# Minibinder design against a TIGR00725 family protein

The target, a TIGR00725 family protein: MSVIGPGSCDADVHAAAYALGQGLARLGVAVVTGGLGGVMEAASAGAQSQGGLTIGILPGTRLEDANVYVQVPVVTGISHMRNVLVVLNGDVIVAVEGGWGTLSEFAFARKMGKVVVAMGKWSTLPDAIPAQDPASAVAAVRRQLGAMFPDWAPPHAW

The starting 65-residue minibinder: SRSKIRFEGDKDTGRLAAYDEDGREVESLRAAFRDRGLDPETARRVFERLRRSFEELMEFLRRLR

Modelled complex:
């Protein structure tokens, strides 16, 4: 699973990303982000709080750039091109908030045929699966994973 | 909380490898993750997908030169 969103965010967006990370971890899936701050940090923190595996794909080569909730940092040194890796390494993409960077990742995900569950302003874009809150975003992810992998089930009922 | 298994991509070769806190390349990713209380099968699948995607991306970028 990949969560995309801005490297800084207000408290409301942070809380939503944290709850999203919790829900995704409870599905038993790894949470992949760009490993930095904002939505990426909040989602990683939420996932780690629930024992989930967190991966952070960093743009540079310095491990210390990763937020403290990233369990497995990935240093790449490829700058903005790392955003492609974040998308490619998610079965389903969840877009929380953000600007041009998140929009570019959304567009790339759709070009690659990845399902995007979109929160906030992204929920109105074509081909997005809208979600109004973290719980509905998690439910949408669960439905998409079940459709993609018929033998997959979460480790416990929701 | 000071050291973790990390993955490192070499943009010049397109190779991805895993390293421990001492900087030694990990020979068994499953064992390394299991020893740290992490799901070794999920870790293996994530590494393999990332390795392939990183290699493919670097090959694509090299063709642009």

The site centers on the target strand V72 to V75, which pairs with the binder's first strand. The binder's second helix lies across target L53, I55, I78, M81, L85 and L88 and meets the polar N89 and D91. All structures and binding effects here are predictions, presumably reasonable but not measured.

## The strand pairing and the second helix

The first trial combines K4Q, in the binder's N-terminal loop, with L16D, in its second strand, and ranks far worse than the start. K4 originally hydrogen-bonds to the target's V70 backbone and rests on its Q71, while L16 grazes target V74. The variant cannot be placed reliably, so neither change can be singled out.

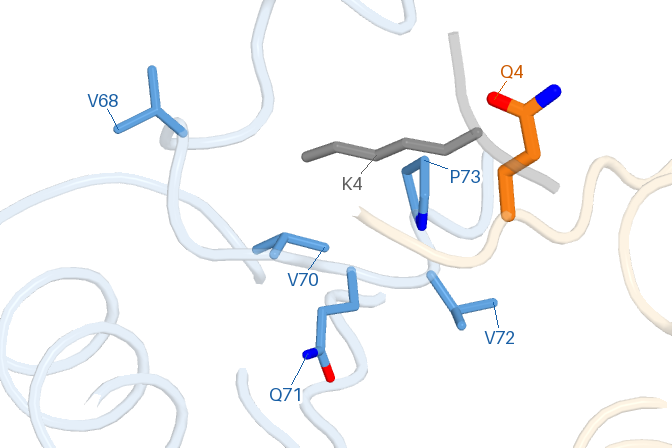
K4Q overlaid on the earlier pose near target V70 and Q71, with the old side chain gray, the new one orange and target residues blue. Throughout, dashed lines are the polar contacts of just the one model drawn; some don't hold up in repeat predictions, and the text doesn't count them.

R49Q with M58E, both in the second helix, is also computed to be strongly unfavorable. R49 forms a salt bridge with target D91, and M58 covers target I78. The variant has no dependable pose, plausibly because it removes a charge pair and puts an acid against a hydrophobic surface.

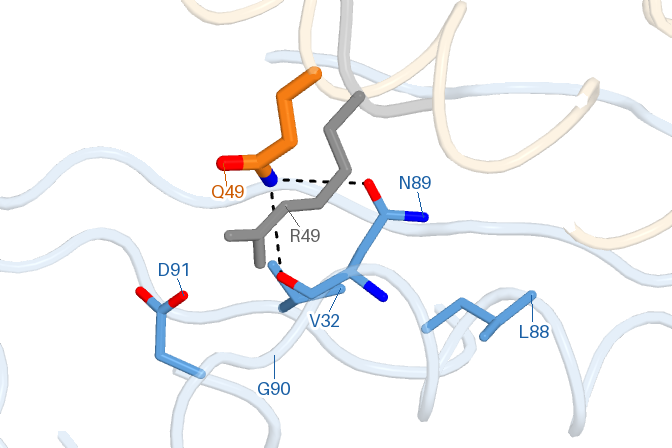
R49Q near target N89 and D91.

R6F and E8R in the first strand, with R44E in the second helix, rank better and give the best design so far. F6 keeps arginine's contacts with target L63 and P73, R8 still lies on target V75, and position 44 makes no stable contact. A ring may suit that nonpolar patch better, though its contribution is not isolated.

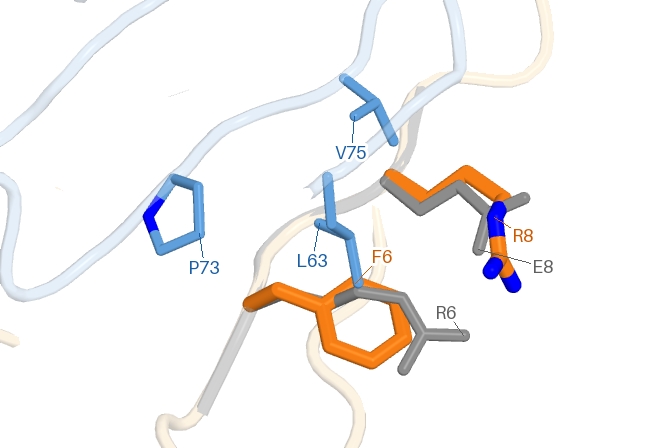
R6F and E8R beside target L63, P73 and V75.

K4Y with the helix change L50D is far inferior by the score. Y4 loses the bond to target V70 and only brushes target L63. D50 hydrogen-bonds to target N89 but gives up leucine's packing on target V74; burying a charge there is probably costly.

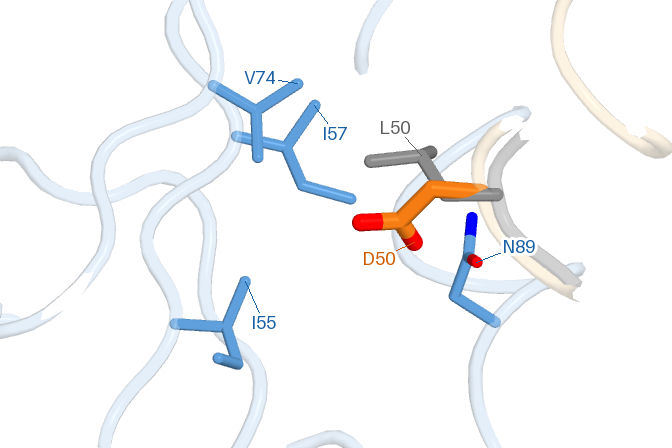
L50D among target I55, I57, V74 and N89.

The trial of F6N, R8E and the first-helix change F33Y ranks far worse. The replaced residues contact target L63 and P73, V75, and V72, respectively. No reliable pose emerges, so harm from added polarity on these nonpolar surfaces is only an inference.

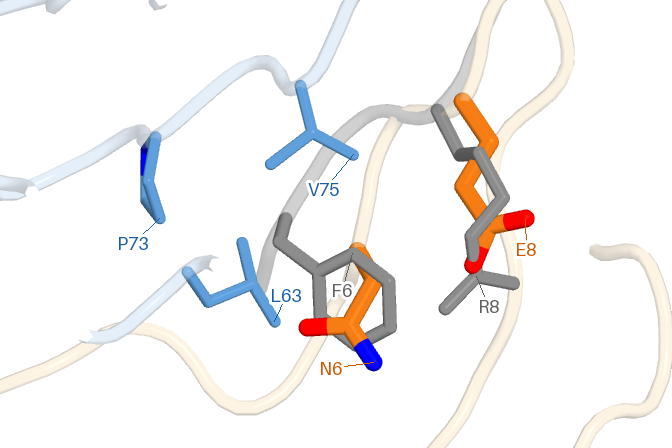
F6N and R8E near target L63, P73 and V75.

V46R, in the second helix, ranks about the same and is not kept. Valine's contact with target I55 gives way to arginine's with target A30. Meanwhile binder S1 and S3 gain hydrogen bonds to target Q48 and Q71, and K4 loses its bond to target V70.

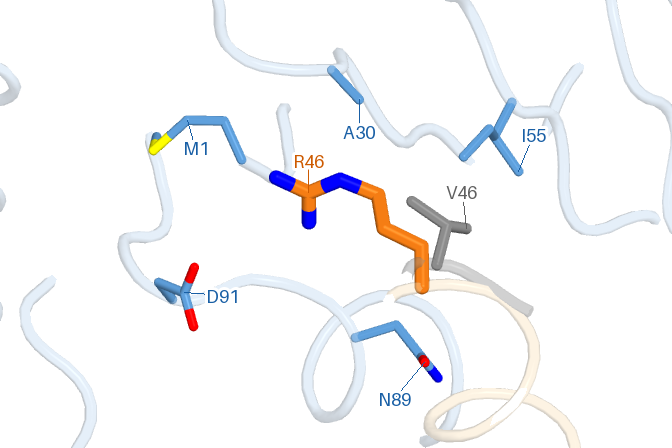
V46R near target A30 and I55.

A43G and E55R, in the same helix, are computed to be favorable and are carried forward. Position 43 only skims target L53 before and after, and position 55 has no lasting target contact. The contacts do not explain the gain.

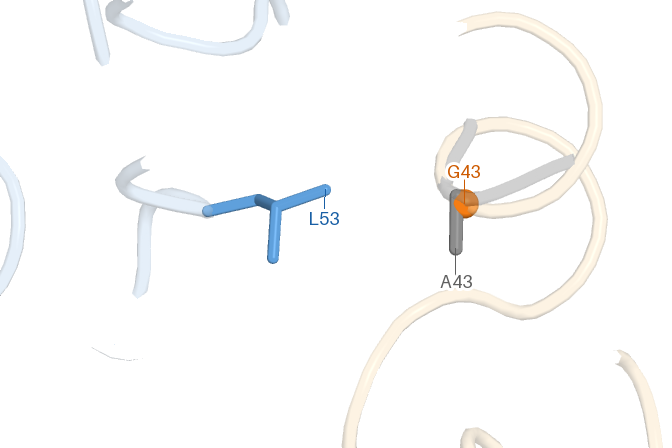
A43G beside target L53.

## The first strand and the N-terminal loop

F7H alone ranks far worse. Histidine keeps the packing on target V72 and V74 and the backbone bonds to target P73 and V75. With the same contacts in place, the likely cause is chemistry: a smaller, polar ring is a poorer partner for two valines.

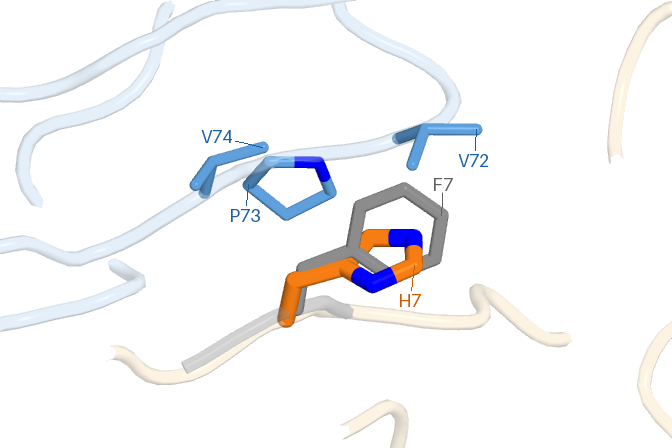
F7H against target V72, P73 and V74.

F7Y with R8S is inferior by the score. Y7 retains phenylalanine's contacts, while S8 hardly reaches target V75. Either the added hydroxyl in a nonpolar spot or the shortened side chain at position 8 could be responsible.

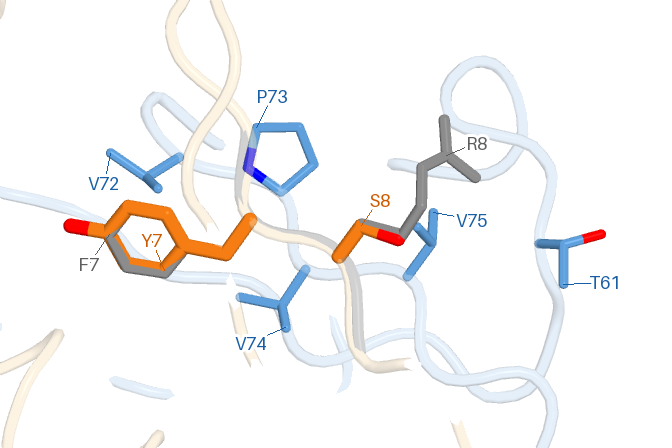
F7Y and R8S along target V72 to V75.

K4G is superior by the score and joins the best design so far. The lysine's bond to target V70 disappears, and binder S3 gains a backbone pairing with target Q71. Glycine may let the loop settle more easily, although a similar exchange of bonds brings no net gain with V46R.

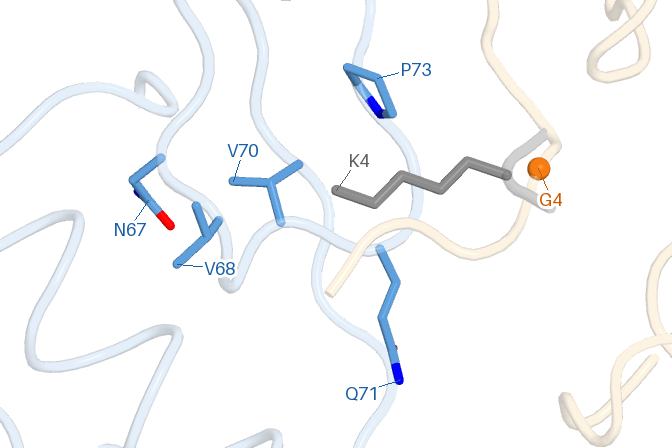
K4G near target V70 and Q71.

## The loop tip and the helix face

Together, S1L, R49H and M58K are computed to be strongly unfavorable. L1 loses serine's backbone bonds to target Q48 and V68. H49 hydrogen-bonds to target N89 but lacks the salt bridge to target D91, and K58 leaves target I78. A new contact between binder L57 and target M81 evidently does not compensate.

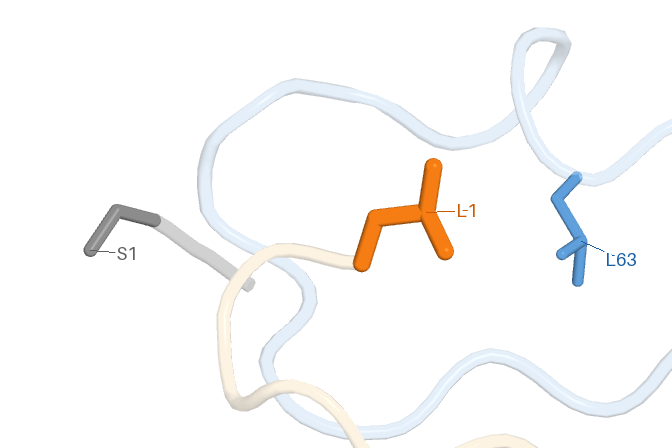
S1L near target L63, with the old binder overlaid on the new pose.

S1L with I5L in the loop and S53F in the second helix ranks worse. Position 1 again lets go, and position 5 stays marginal. F53 still touches target L88 but cannot make serine's hydrogen bond to target N89, which also loses contacts with binder R49 and L50. New packing elsewhere, including binder L50 on target I57, seems not to offset this.

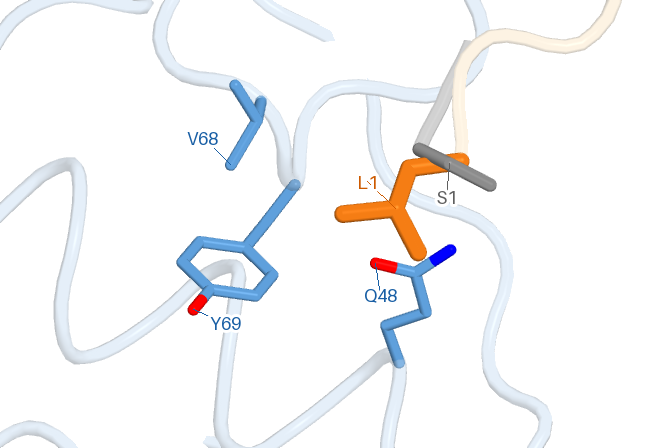
S1L near target Q48, V68 and Y69.

F6E with the helix change L57M is computed to be unfavorable. E6 keeps target P73 but loses target L63, while M57 adds target I78 to leucine's contacts with target V84 and L85. An acid on the nonpolar patch is a plausible cost, though the two changes are not separated.

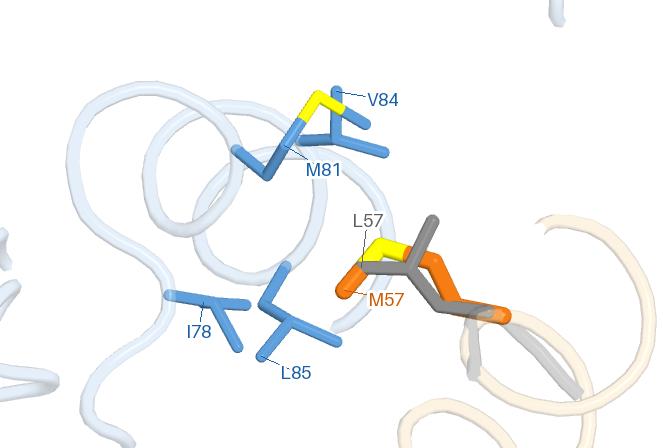
L57M among target I78, M81, V84 and L85.

S1W and R2M, with T42F in the second helix, rank far worse. The loop trades hydrogen bonds to target Q48, V68, L63 and A66 for packing, W1 on target L63 and P73 and M2 on target Q48. F42 keeps target L53 and adds target V29 and A30. Extra hydrophobic contact appears a poor substitute for those bonds.

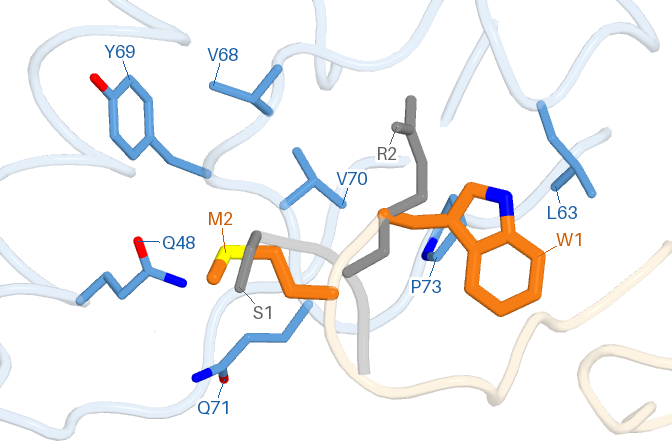
S1W and R2M near target Q48, L63 and P73.

S1D with the reversions F6R and R8E is inferior by the score. D1 keeps the bond to target Q48 but loses the pairing with target V68. Positions 6 and 8 hold their contacts, though undoing two changes from an earlier gain may contribute.

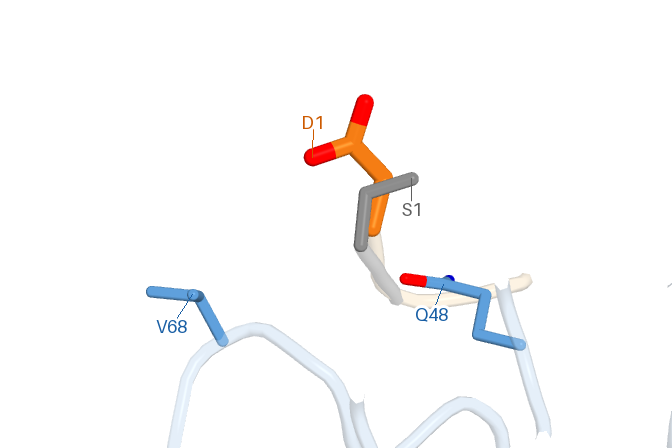
S1D beside target Q48 and V68.

## The hydrophobic surfaces around the strand

F33L with L38G, in the loop between the helices, is computed to be strongly unfavorable. F33 rests on target L53 and V72, and L38 on target L53; neither replacement holds a contact, and binder T42 also leaves that leucine. Uncovering this patch probably outweighs new bonds from binder R2 and R8 to the target backbone.

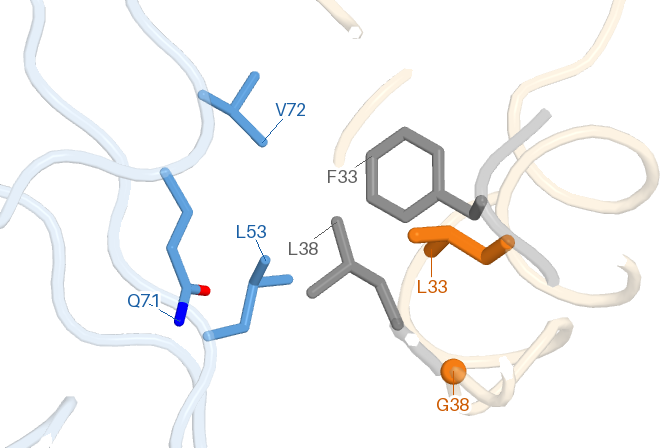
F33L and L38G near target L53, Q71 and V72.

F6L with L50M is about level by the score and is not adopted. Both keep their contacts, L6 adding target V75 and M50 adding target I57. These positions seem to tolerate other hydrophobic side chains, and more contacts need not mean a better rank.

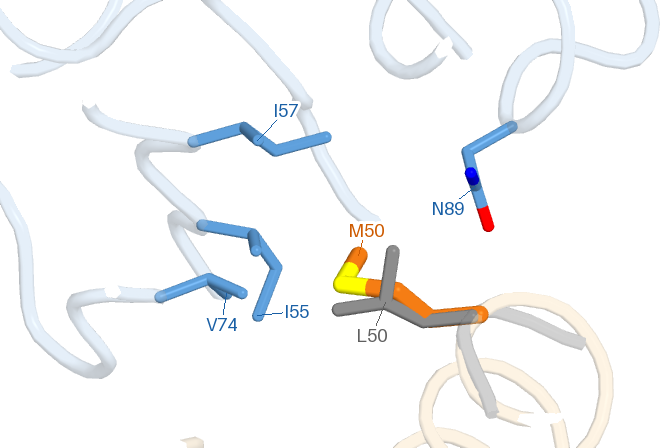
L50M among target I55, I57, V74 and N89.

The combination of I5M, G9Q and L57V ranks worse. M5 remains peripheral, Q9 loses the first strand's glycine backbone bond to target V75, and V57 keeps target L85 but not V84. Binder F33 and F54 also lose packing, despite gains at R2 and L61, which suggests a wider shift in fit.

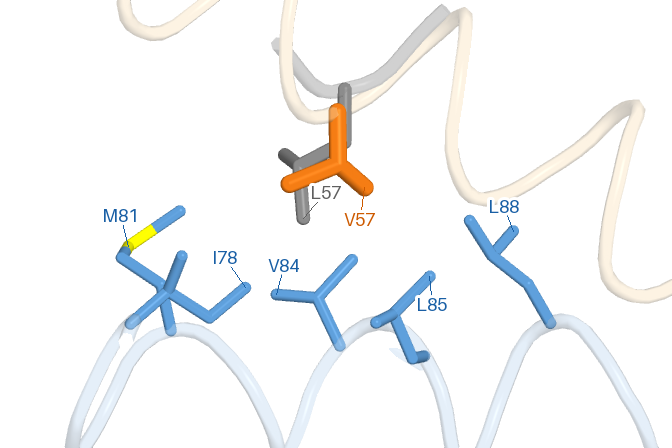
L57V near target V84, L85 and L88.

## The whole interface

The best design overall carries K4G, R6F, E8R, A43G, R44E and E55R. It ranks far better than the start, and its interface is predicted with confidence.

Its sequence: SRSGIFFRGDKDTGRLAAYDEDGREVESLRAAFRDRGLDPETGERVFERLRRSFRELMEFLRRLR

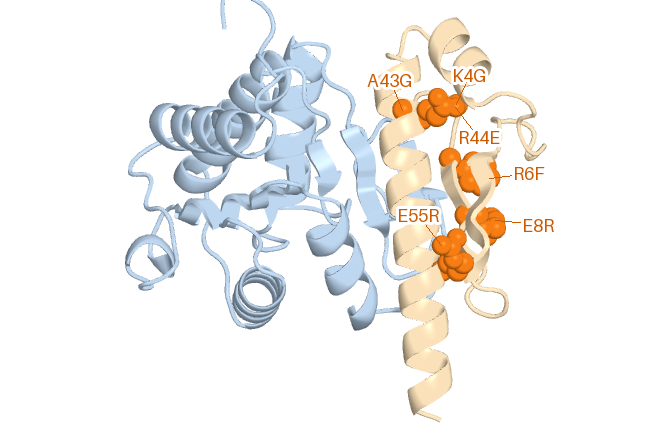
The final complex, with the target pale blue, the binder pale orange and side chains that differ from the start as orange spheres.

The predictions favor a binder strand paired with target P73 and V75 through F7 and G9. Phenylalanine at position 7 has the clearest support, since histidine alone is strongly unfavorable. They also favor a hydrophobic side chain at binder position 6, arginine at 8, and glycine at 4 in a loop whose S1, R2 and S3 hydrogen-bond to the target.

Elsewhere the evidence comes mostly from combined changes. The favored binder has large nonpolar residues at 33 and 38 over target L53, and a hydrophobic helix face of L50, F54, L57 and M58 over target V74, I78, V84 and L85. Binder S53 and R49 supply polar partners for target N89 and D91. The predictions argue against charges at binder positions 6, 50 and 58, smaller side chains at 33 and 38, and bulky hydrophobic residues in place of the loop's hydrogen-bonding ones.